Editing an antibody Fv against a Clostridium rhodanese domain-containing protein

The target was a rhodanese domain-containing protein from Clostridium: MSMGKISAEELRRKMDGNEKLVILDLRDEQAYREGHIEGAILISLSDISHDIEDIVQNKDETVCVYCYSGNKSARAAMMLEYLDYSNVCDLGGITNWSYDLKK

The starting antibody Fv, with each chain numbered sequentially, was: VH: EVQLVQSGAEVKKPGSSVKVSCKASGGIFIFSLISWVRQAPGQGLEWMGVINLLSEEINYAQKFQGRVTITADESTSTAYMELSSLRSEDTAVYYCARTPLAKGKAISWGQGTLVTVSS VL: NFMLTQPHSVSESPGKTVTISCTRSSGSIRSNDVQWYQQRPGSAPTTVIYENNKRPSGVPDRFSGSIDSSSNSASLTISGLKTEDEADYYCQSYERSTFAVVFGGGTKLTVL

Folding the sequences together gives this model.
């Protein structure tokens, strides 16, 4: 198993360095519209297995996930690794994010 | 390959309830949809409902809404279907079927559980 | 919701080819994957086709599946028919948003 946690500081650094990465927001649409991490793509946990390969075709690309509190993001990370995504990062809950949000 | 083993046959009286279990082995249990399907004697397959074990979302066929309850226990890799207020027309073989959440993998079926509702 | 319509029965001789149709009543046949199940008398269904045209391990390549957008239908084709192919066959698809499952009414295949 190669599930990795990522801190808000590490994720911010990757974003500031313009690293190629995909950020997935597992919350609901209302929460997303009220504020989300810059560039995050809204996708539900139930849609990951069906939709992720169309969203992130390169399985070596870094995929970071977050949710409200961390429970769903851990499950999402496990599913992504099961689907052979090689660089999966779990931020946990958005409460771990101390930087600006986009609307 | 995922195998599904269901609980044994049951004989029930009208008005009672039945709970059928479906134990999965092989694969990863939470990466599954579990559907419940029944087949009355001489009839086709009739979908009753589904649980997405990853998201925990549950959907029931309208015909069974209010009478069917689908649950799962991750620690035992077992899904359950309970049908209440049984009638003679509920006599059927009840199947669980597992759809993998990953593409490229086939649906697996349990062996079936005969439920007989006799007056 | 939508319906999947299959012929009630089909028959054909050993060694020949049969095609069983499955027509979707509303929405596109391409919207969700189609599965095909074989059920012999007294047995649970088994999967012979999934994701429109894929065979599970152990299913002979004489079983094939296809979809046709113009007729809004799926087909199961069995070539080189054997007496052991005599069974009921069901097509199945989904409503994607709810994962609700829809079965066709089933087709009894007789091999004479």
């Amino acid at each position: 198993m190669s599930m990795g946690k990522i801190s808000a500081e590490e994720l911010r650094r990757k974003m500031d360095g313009n690293e190629k990465l995909v950020i997935l927001d597992l919350r609901d649409e209302q929460a997303y519209r009220e504020g989300h991490i810059e560039g995050a793509i809204l996708i539900s946990l139930s849609d990951i297995s069906h939709d992720i390969e169309d969203i992130v075709q390169n399985k070596d690309e870094t995929v970071c996930v977050y949710c409200y509190s961390g429970n769903k993001s851990a499950r999402a990370a496990m599913m992504l690794e099961y689907l052979d995504y090689s660089n999966v990062c779990d931020l946990g809950g958005i409460t771990n994010w101390s930087y600006d949000l986009k609307k | 390959e995922v195998q599904l083993v269901q609980s044994g046959a049951e004989v029930k009286k009208p008005g009672s309830s039945v709970k059928v279990s479906c134990k999965a082995s092989g694969g990863i249990f939470i990466f599954s949809l579990i559907s419940w399907v029944r087949q009355a004697p001489g009839q086709g397959l009739e979908w009753m409902g589904v649980i997405n074990l990853l998201s925990e979302e549950i959907n029931y066929a309208q015909k069974f809404q209010g009478r069917v309850t689908i649950t799962a226990d991750e620690s035992t890799s077992t899904a359950y279907m309970e049908l209440s207020s049984l009638r003679s027309e509920d006599t059927a073989v009840y199947y669980c079927a597992r759809t993998p959440l990953a593409k490229g993998k086939a649906i697996s079926w349990g062996q079936g559980t005969l439920v007989t509702v006799s007056s | 919701n939508f319906m999947l319509t299959q012929p009630h029965s089909v028959s054909e001789s050993p060694g020949k080819t049969v095609t069983i149709s499955c027509t979707r009543s509303s929405g596109s046949i391409r919207s969700n994957d189609v599965q095909w199940y074989q059920q012999r008398p007294g047995s649970a269904p088994t999967t012979v086709i999934y994701e429109n045209n894929k065979r599970p391990s152990g299913v002979p390549d004489r079983f094939s599946g296809s979809i046709d957008s113009s007729s809004n239908s799926a087909s199961l084709t069995i070539s080189g028919l054997k007496t052991e192919d005599e069974a009921d066959y069901y097509c199945q698809s989904y409503e994607r948003s709810t994962f609700a499952v829809v079965f066709g009414g089933g087709t009894k295949l007789t091999v004479l």

Every structure and every statement about binding here came from computation, not from experiment.

The first variant, heavy-chain Glu56→Gly + Leu101→Thr, came out far behind the starting design in the prediction. Glu56, in CDR-H2, had formed a salt bridge with target Arg75. Leu101, in CDR-H3, had rested against target Met79 and made a backbone hydrogen bond to target Ser49. With a charge removed and a hydrophobic side chain shortened, the antibody could not be placed reliably on the target. Either edit could have been responsible, and the starting design remained the parent sequence.

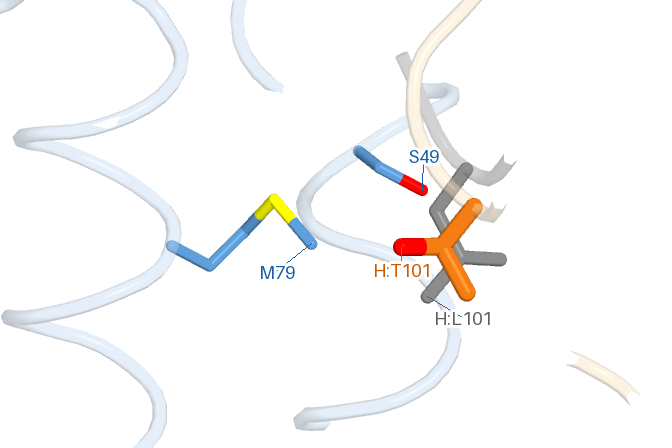
Heavy-chain Leu101→Thr beside target Ser49 and Met79, with the old side chain in gray, the new one in orange and target residues in blue. Only one of the repeated predictions is pictured each time, with dashes for its possible hydrogen bonds; only those that persist from model to model count as bonds in the text.

Heavy-chain Ser55→Pro made the modelled interaction much weaker. This small CDR-H2 residue had sat against target Ser46, and with proline there was no dependable binding arrangement. Proline restricts the backbone and lacks an amide hydrogen, so it may have distorted the loop.

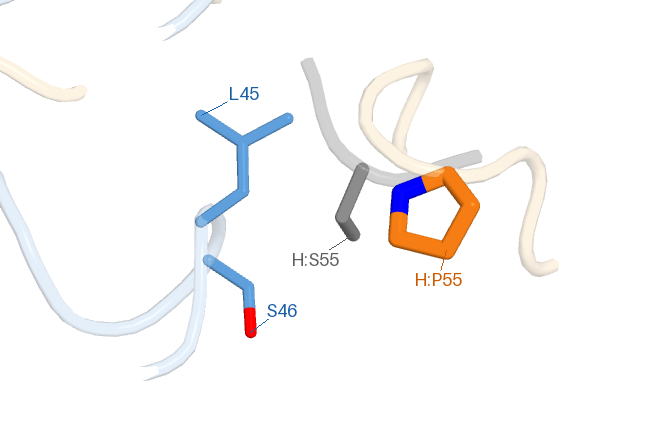
Heavy-chain Ser55→Pro near target Leu45 and Ser46.

Heavy-chain Glu56→Arg + Glu57→Asp came out ahead in the prediction. The contacts did not explain why. Position 56 traded its salt bridge with target Arg75 for a positive charge close to that same arginine, which would ordinarily be repulsive, while position 57 only grazed target Ser46 before and after. Both edits were carried into the parent sequence.

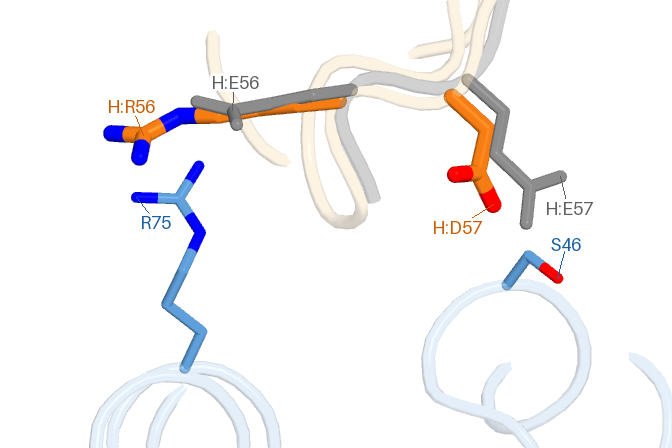
Heavy-chain Glu56→Arg + Glu57→Asp with target Ser46 and Arg75.

With heavy-chain Phe31→Tyr + Lys105→Met, the modelled interaction became far weaker. Phe31, in CDR-H1, had lain against target Met78, Met79 and Tyr82, a helical patch well suited to a nonpolar ring. Lys105, in CDR-H3, had only brushed target Tyr82. The variant's position on the target was uncertain. An added hydroxyl may have been unwelcome in that patch, although the two edits could not be judged separately.

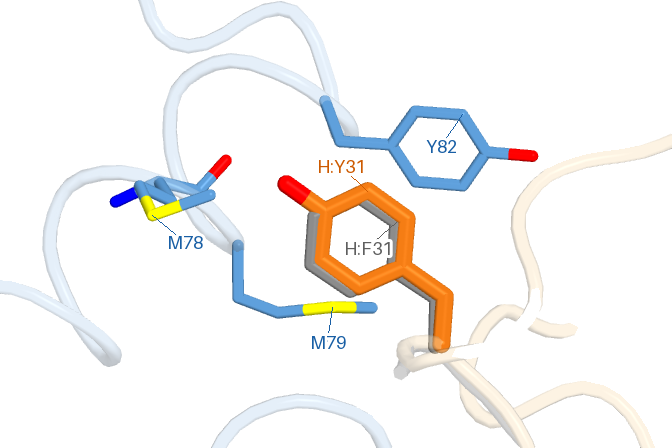
Heavy-chain Phe31→Tyr, overlaid on the earlier design's pose, with target Met78, Met79 and Tyr82.

Heavy-chain Leu54→Gln fell far behind the parent sequence in the prediction. This CDR-H2 leucine had nestled among target Leu45, Arg75 and Met79, with a backbone hydrogen bond to Arg75. Glutamine gave no trustworthy model of the complex. It is roughly similar in size but polar, and its amide was probably a poor match for the largely hydrophobic surroundings.

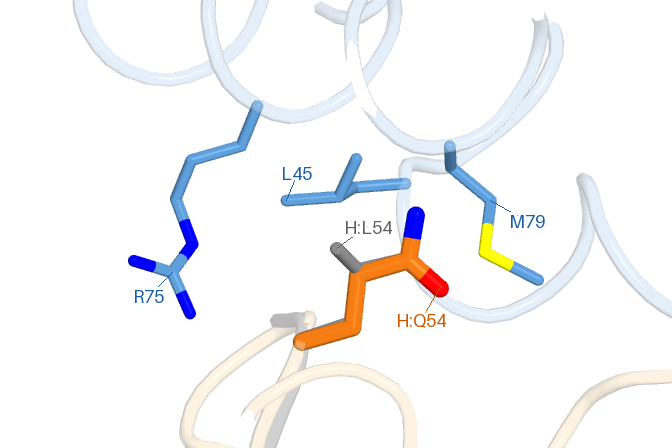
Heavy-chain Leu54→Gln among target Leu45, Arg75 and Met79.

Heavy-chain Phe31→Tyr + Leu53→Tyr greatly weakened the modelled interaction. Tyr31 still met target Met79 and Tyr82 but no longer reached Met78. In CDR-H2, Leu53 had made a backbone hydrogen bond to target Arg75, whereas Tyr53 held no consistent contact. Heavy-chain Ile28 also came away from target Tyr82. The losses thus spread beyond the edited positions, suggesting that one or both tyrosines had shifted how the loops sat.

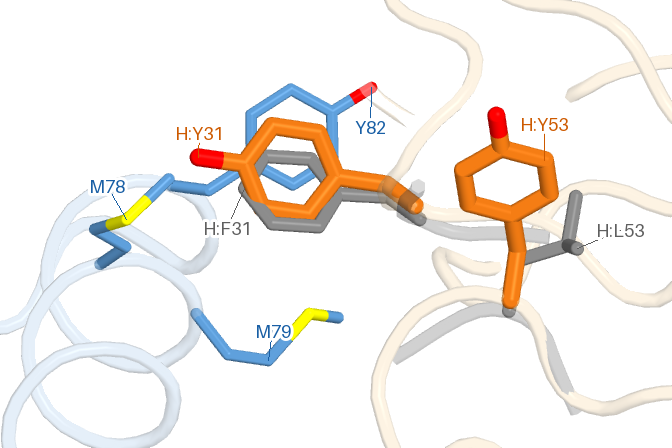
Heavy-chain Phe31→Tyr + Leu53→Tyr with target Met78, Met79 and Tyr82.

Heavy-chain Lys105→Ser strengthened the modelled interaction and joined the parent sequence. The lysine had made only glancing contact with target Tyr82, and the serine made none that persisted, so no new contact accounted for the gain. Perhaps a long, charged side chain at the edge of the interface had cost more than it contributed.

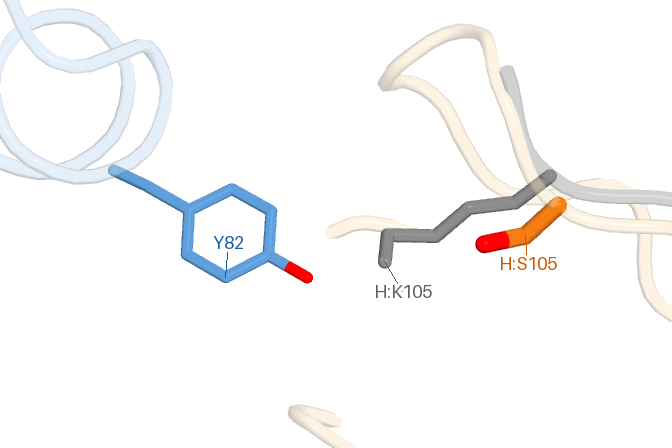
Heavy-chain Lys105→Ser near target Tyr82.

The variant with heavy-chain Ser55→Val + light-chain Arg96→Tyr came out far behind in the prediction. In the parent sequence, Ser55 fitted against target Leu45 and Ser46. Arg96, in CDR-L3, formed salt bridges with target Asp47 and Asp51, and both leaned on and hydrogen-bonded to target His50. No reliable complex emerged after the edits. Tyrosine could not supply the charge that suited those aspartates, and branched valine may have crowded its site, but their shares of the loss were unknown.

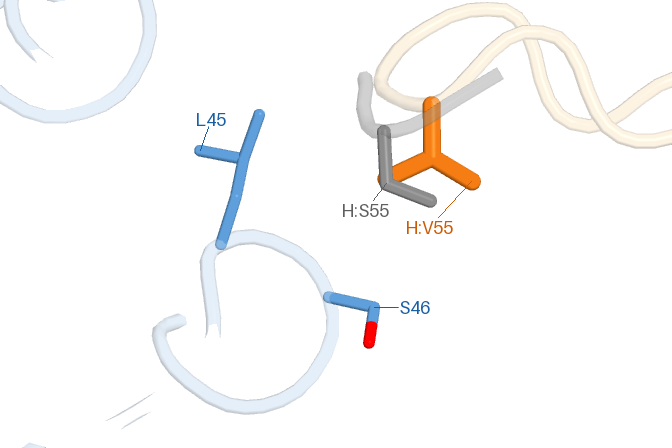
Heavy-chain Ser55→Val beside target Leu45 and Ser46.

For heavy-chain Leu54→Phe + light-chain Arg96→Tyr, the modelled interaction was much weaker, and the antibody's placement was unresolved. The edits replaced both the leucine seated among target Leu45, Arg75 and Met79 and the arginine paired with target Asp47 and Asp51. Phenylalanine kept position 54 hydrophobic but may have been too bulky. The lost light-chain charge was also a plausible cause.

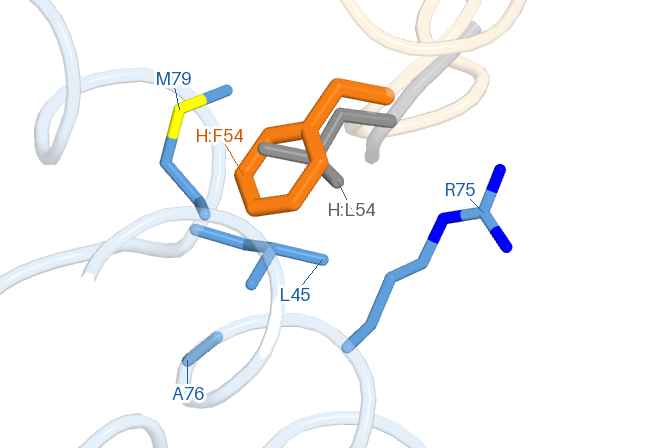
Heavy-chain Leu54→Phe with target Leu45, Arg75, Ala76 and Met79.

Heavy-chain Leu54→Val left the design far behind in the prediction. Valine kept the contacts with target Leu45 and Met79 and the backbone hydrogen bond to Arg75, but no longer lay against that arginine. Elsewhere, heavy-chain Leu101 gained a close contact with target Ser49, while light-chain Arg96 lost its salt bridge to target Asp47. Being hydrophobic was apparently not enough at position 54, where leucine's length and shape seemed to matter too.

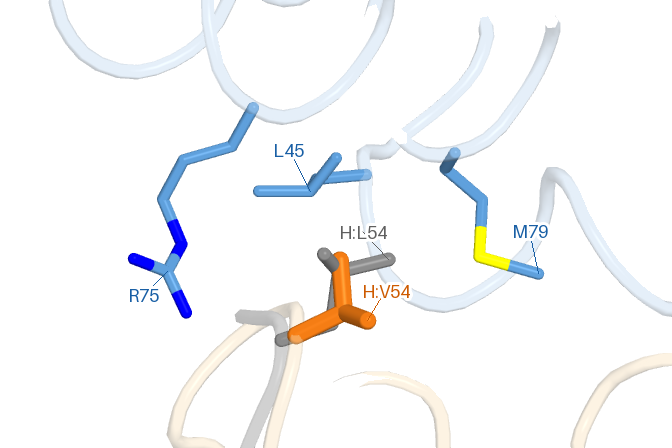
Heavy-chain Leu54→Val among target Leu45, Arg75 and Met79.

With heavy-chain Asn52→His, the modelled interaction got stronger. The CDR-H2 asparagine had scarcely reached target Ser46, whereas histidine settled against it and hydrogen-bonded to its backbone. The larger side chain probably bridged a small gap, its ring offering both a contact surface and a polar nitrogen. The edit became part of the parent sequence.

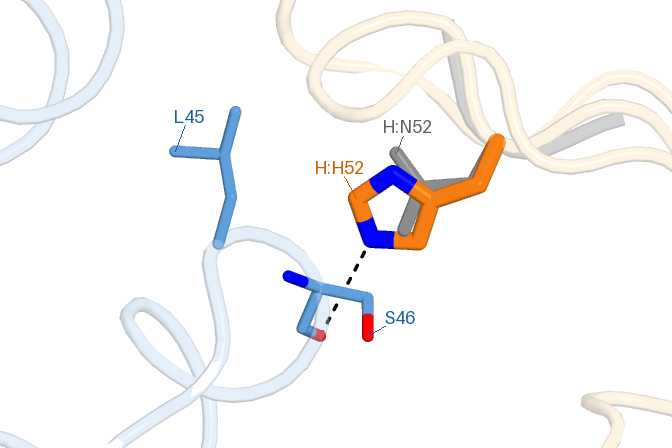
Heavy-chain Asn52→His beside target Leu45 and Ser46.

Heavy-chain Asp57→Glu, a return to the starting residue, came out about level in the prediction. Both acids only skimmed target Ser46, and the parent sequence kept Asp57. This indifference suggested that Arg56 had supplied the earlier gain from editing positions 56 and 57, though the surrounding sequence had since changed.

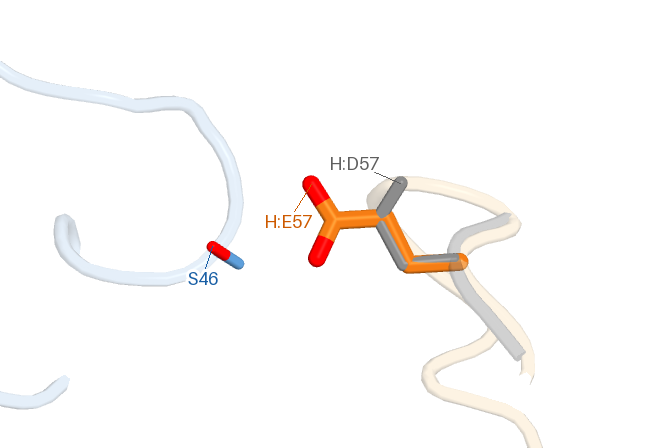
Heavy-chain Asp57→Glu near target Ser46.

Heavy-chain Ser32→Glu + Arg56→Gly weakened the modelled interaction. Position 32, in CDR-H1, had no lasting target contact with either residue. Gly56 removed the like charge near target Arg75 but offered no contact in its place, and heavy-chain Leu101 lost its backbone hydrogen bond to target Ser49. Glycine may have loosened CDR-H2, or the new glutamate may have disturbed neighbouring loops.

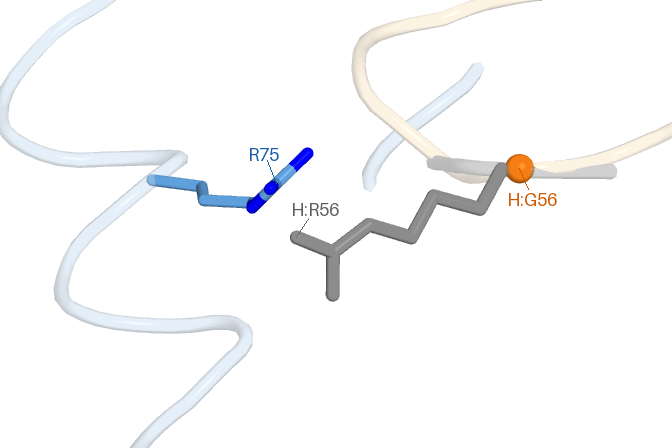
Heavy-chain Arg56→Gly near target Arg75.

With heavy-chain Ser55→Arg, the modelled interaction got far weaker. Serine had been tucked against target Leu45 and Ser46, and with arginine the antibody found no convincing position on the target. As with proline and valine, a side chain larger than serine may simply have lacked room there.

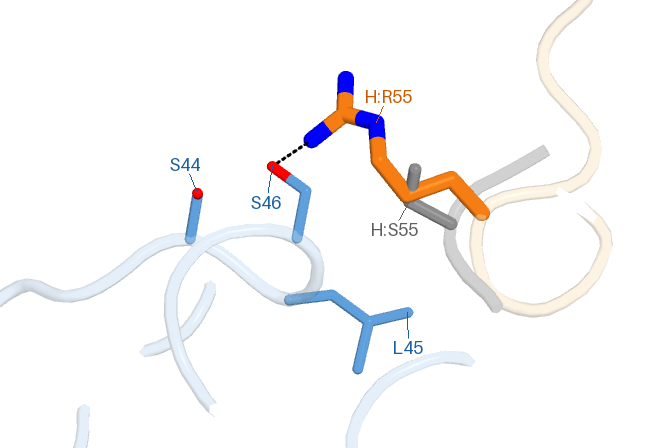
Heavy-chain Ser55→Arg beside target Ser44, Leu45 and Ser46.

Heavy-chain Arg56→Gln + light-chain Arg96→Gly came out behind the parent sequence in the prediction. Gln56 replaced the positive charge near target Arg75 with a faint, neutral contact. Gly96 gave up the salt bridges to target Asp47 and Asp51 along with the interactions with His50. Losing that network seemed the likelier cause, although neither edit was tested alone.

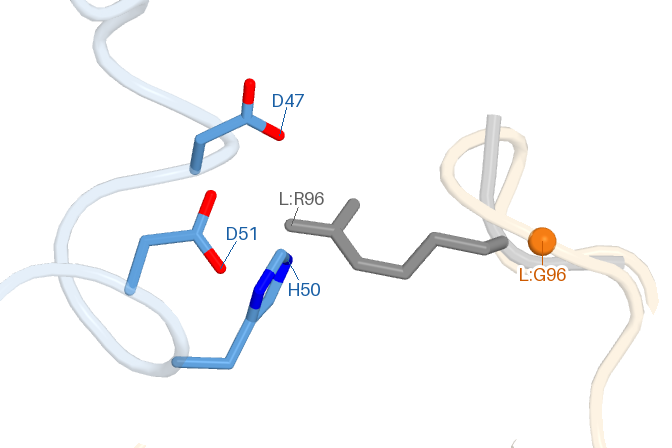
Light-chain Arg96→Gly with target Asp47, His50 and Asp51.

Heavy-chain Ile30→Val + Ser55→Phe fell far behind in the prediction. Ile30, in CDR-H1, had made only light contact with target Arg75 and Met78, while Ser55 had sat snugly against target Leu45 and Ser46. The variant could not be positioned with any certainty. Given the other edits at position 55, crowding by the large ring was a likelier explanation than trimming a peripheral isoleucine, though the two effects were not separated.

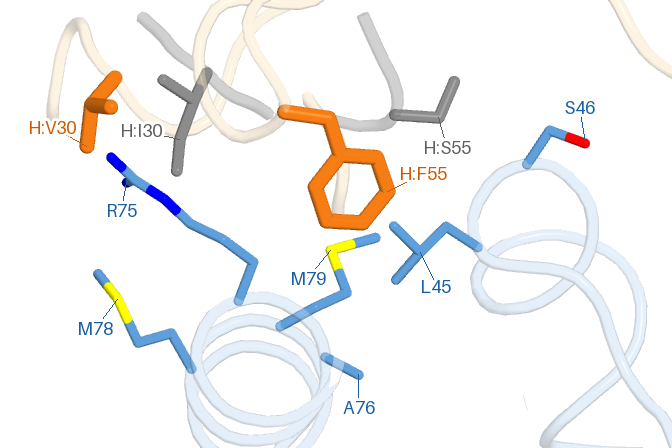
Heavy-chain Ile30→Val + Ser55→Phe with target Leu45, Ser46, Arg75, Ala76, Met78 and Met79.

Heavy-chain Phe31→Ile made the modelled interaction weaker. Isoleucine stayed against target Met79 and Tyr82 but lost phenylalanine's contact with Met78, as tyrosine had in an earlier variant. A broad, flat ring with no hydroxyl seemed the best way to cover the whole patch.

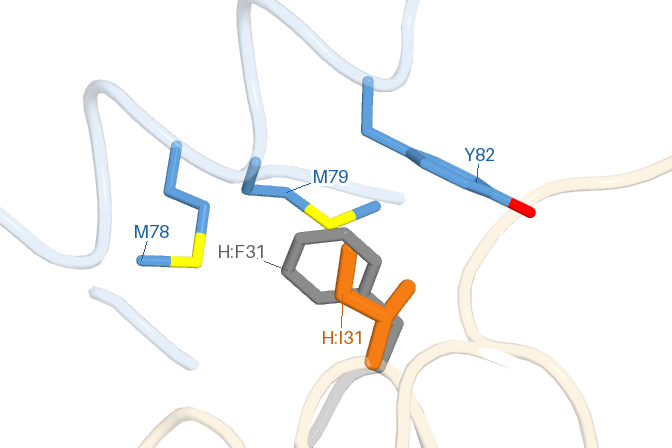
Heavy-chain Phe31→Ile with target Met78, Met79 and Tyr82.

The best design overall carried heavy-chain Asn52→His + Glu56→Arg + Glu57→Asp + Lys105→Ser, with the light chain unchanged. It came out far ahead of the starting design in the prediction, and its interface was modelled with confidence.

Its sequence was: VH: EVQLVQSGAEVKKPGSSVKVSCKASGGIFIFSLISWVRQAPGQGLEWMGVIHLLSRDINYAQKFQGRVTITADESTSTAYMELSSLRSEDTAVYYCARTPLAKGSAISWGQGTLVTVSS VL: NFMLTQPHSVSESPGKTVTISCTRSSGSIRSNDVQWYQQRPGSAPTTVIYENNKRPSGVPDRFSGSIDSSSNSASLTISGLKTEDEADYYCQSYERSTFAVVFGGGTKLTVL

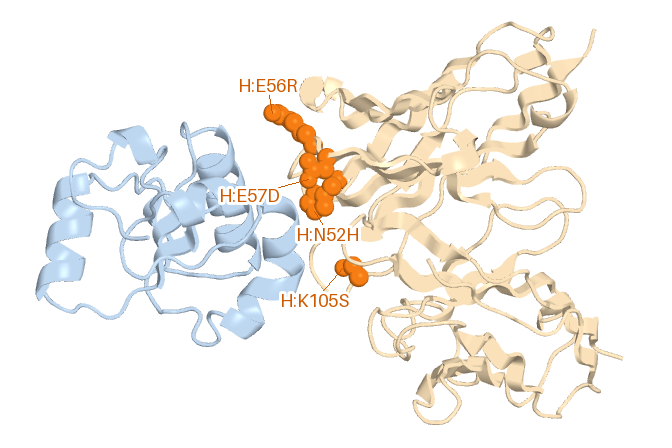
The whole final complex, with the target in pale blue, the antibody in pale orange and the side chains that differ from the start as orange spheres.

Against this target, the predictions favored well-fitted hydrophobic side chains on the helical surface around target Met79. Heavy-chain Phe31 covered target Met78, Met79 and Tyr82, and heavy-chain Leu54 sat among target Leu45, Arg75 and Met79. Every variant that replaced either fell behind, even when the replacement was also hydrophobic. Heavy-chain Ile28, Leu101 and Ala102 completed this nonpolar contact, while the backbone of heavy-chain positions 53 and 54 and the framework residue Glu74 engaged target Arg75.

Near target Ser46, the predictions favored a hydrogen-bonding histidine at heavy-chain position 52 and a small serine at 55, with light-chain Phe99 also resting on that target residue. Target Asp47, His50 and Asp51 appeared best served by arginine at light-chain position 96, although it was only ever replaced alongside another edit. Arginine at heavy-chain position 56 and serine at 105 belonged to the best design for reasons the contacts did not reveal, and position 57 accepted either acid. The edits to avoid, by these predictions, were added bulk or proline at heavy-chain position 55, a change of shape or polarity at heavy-chain positions 31 and 54, and probably loss of the positive charge at light-chain position 96.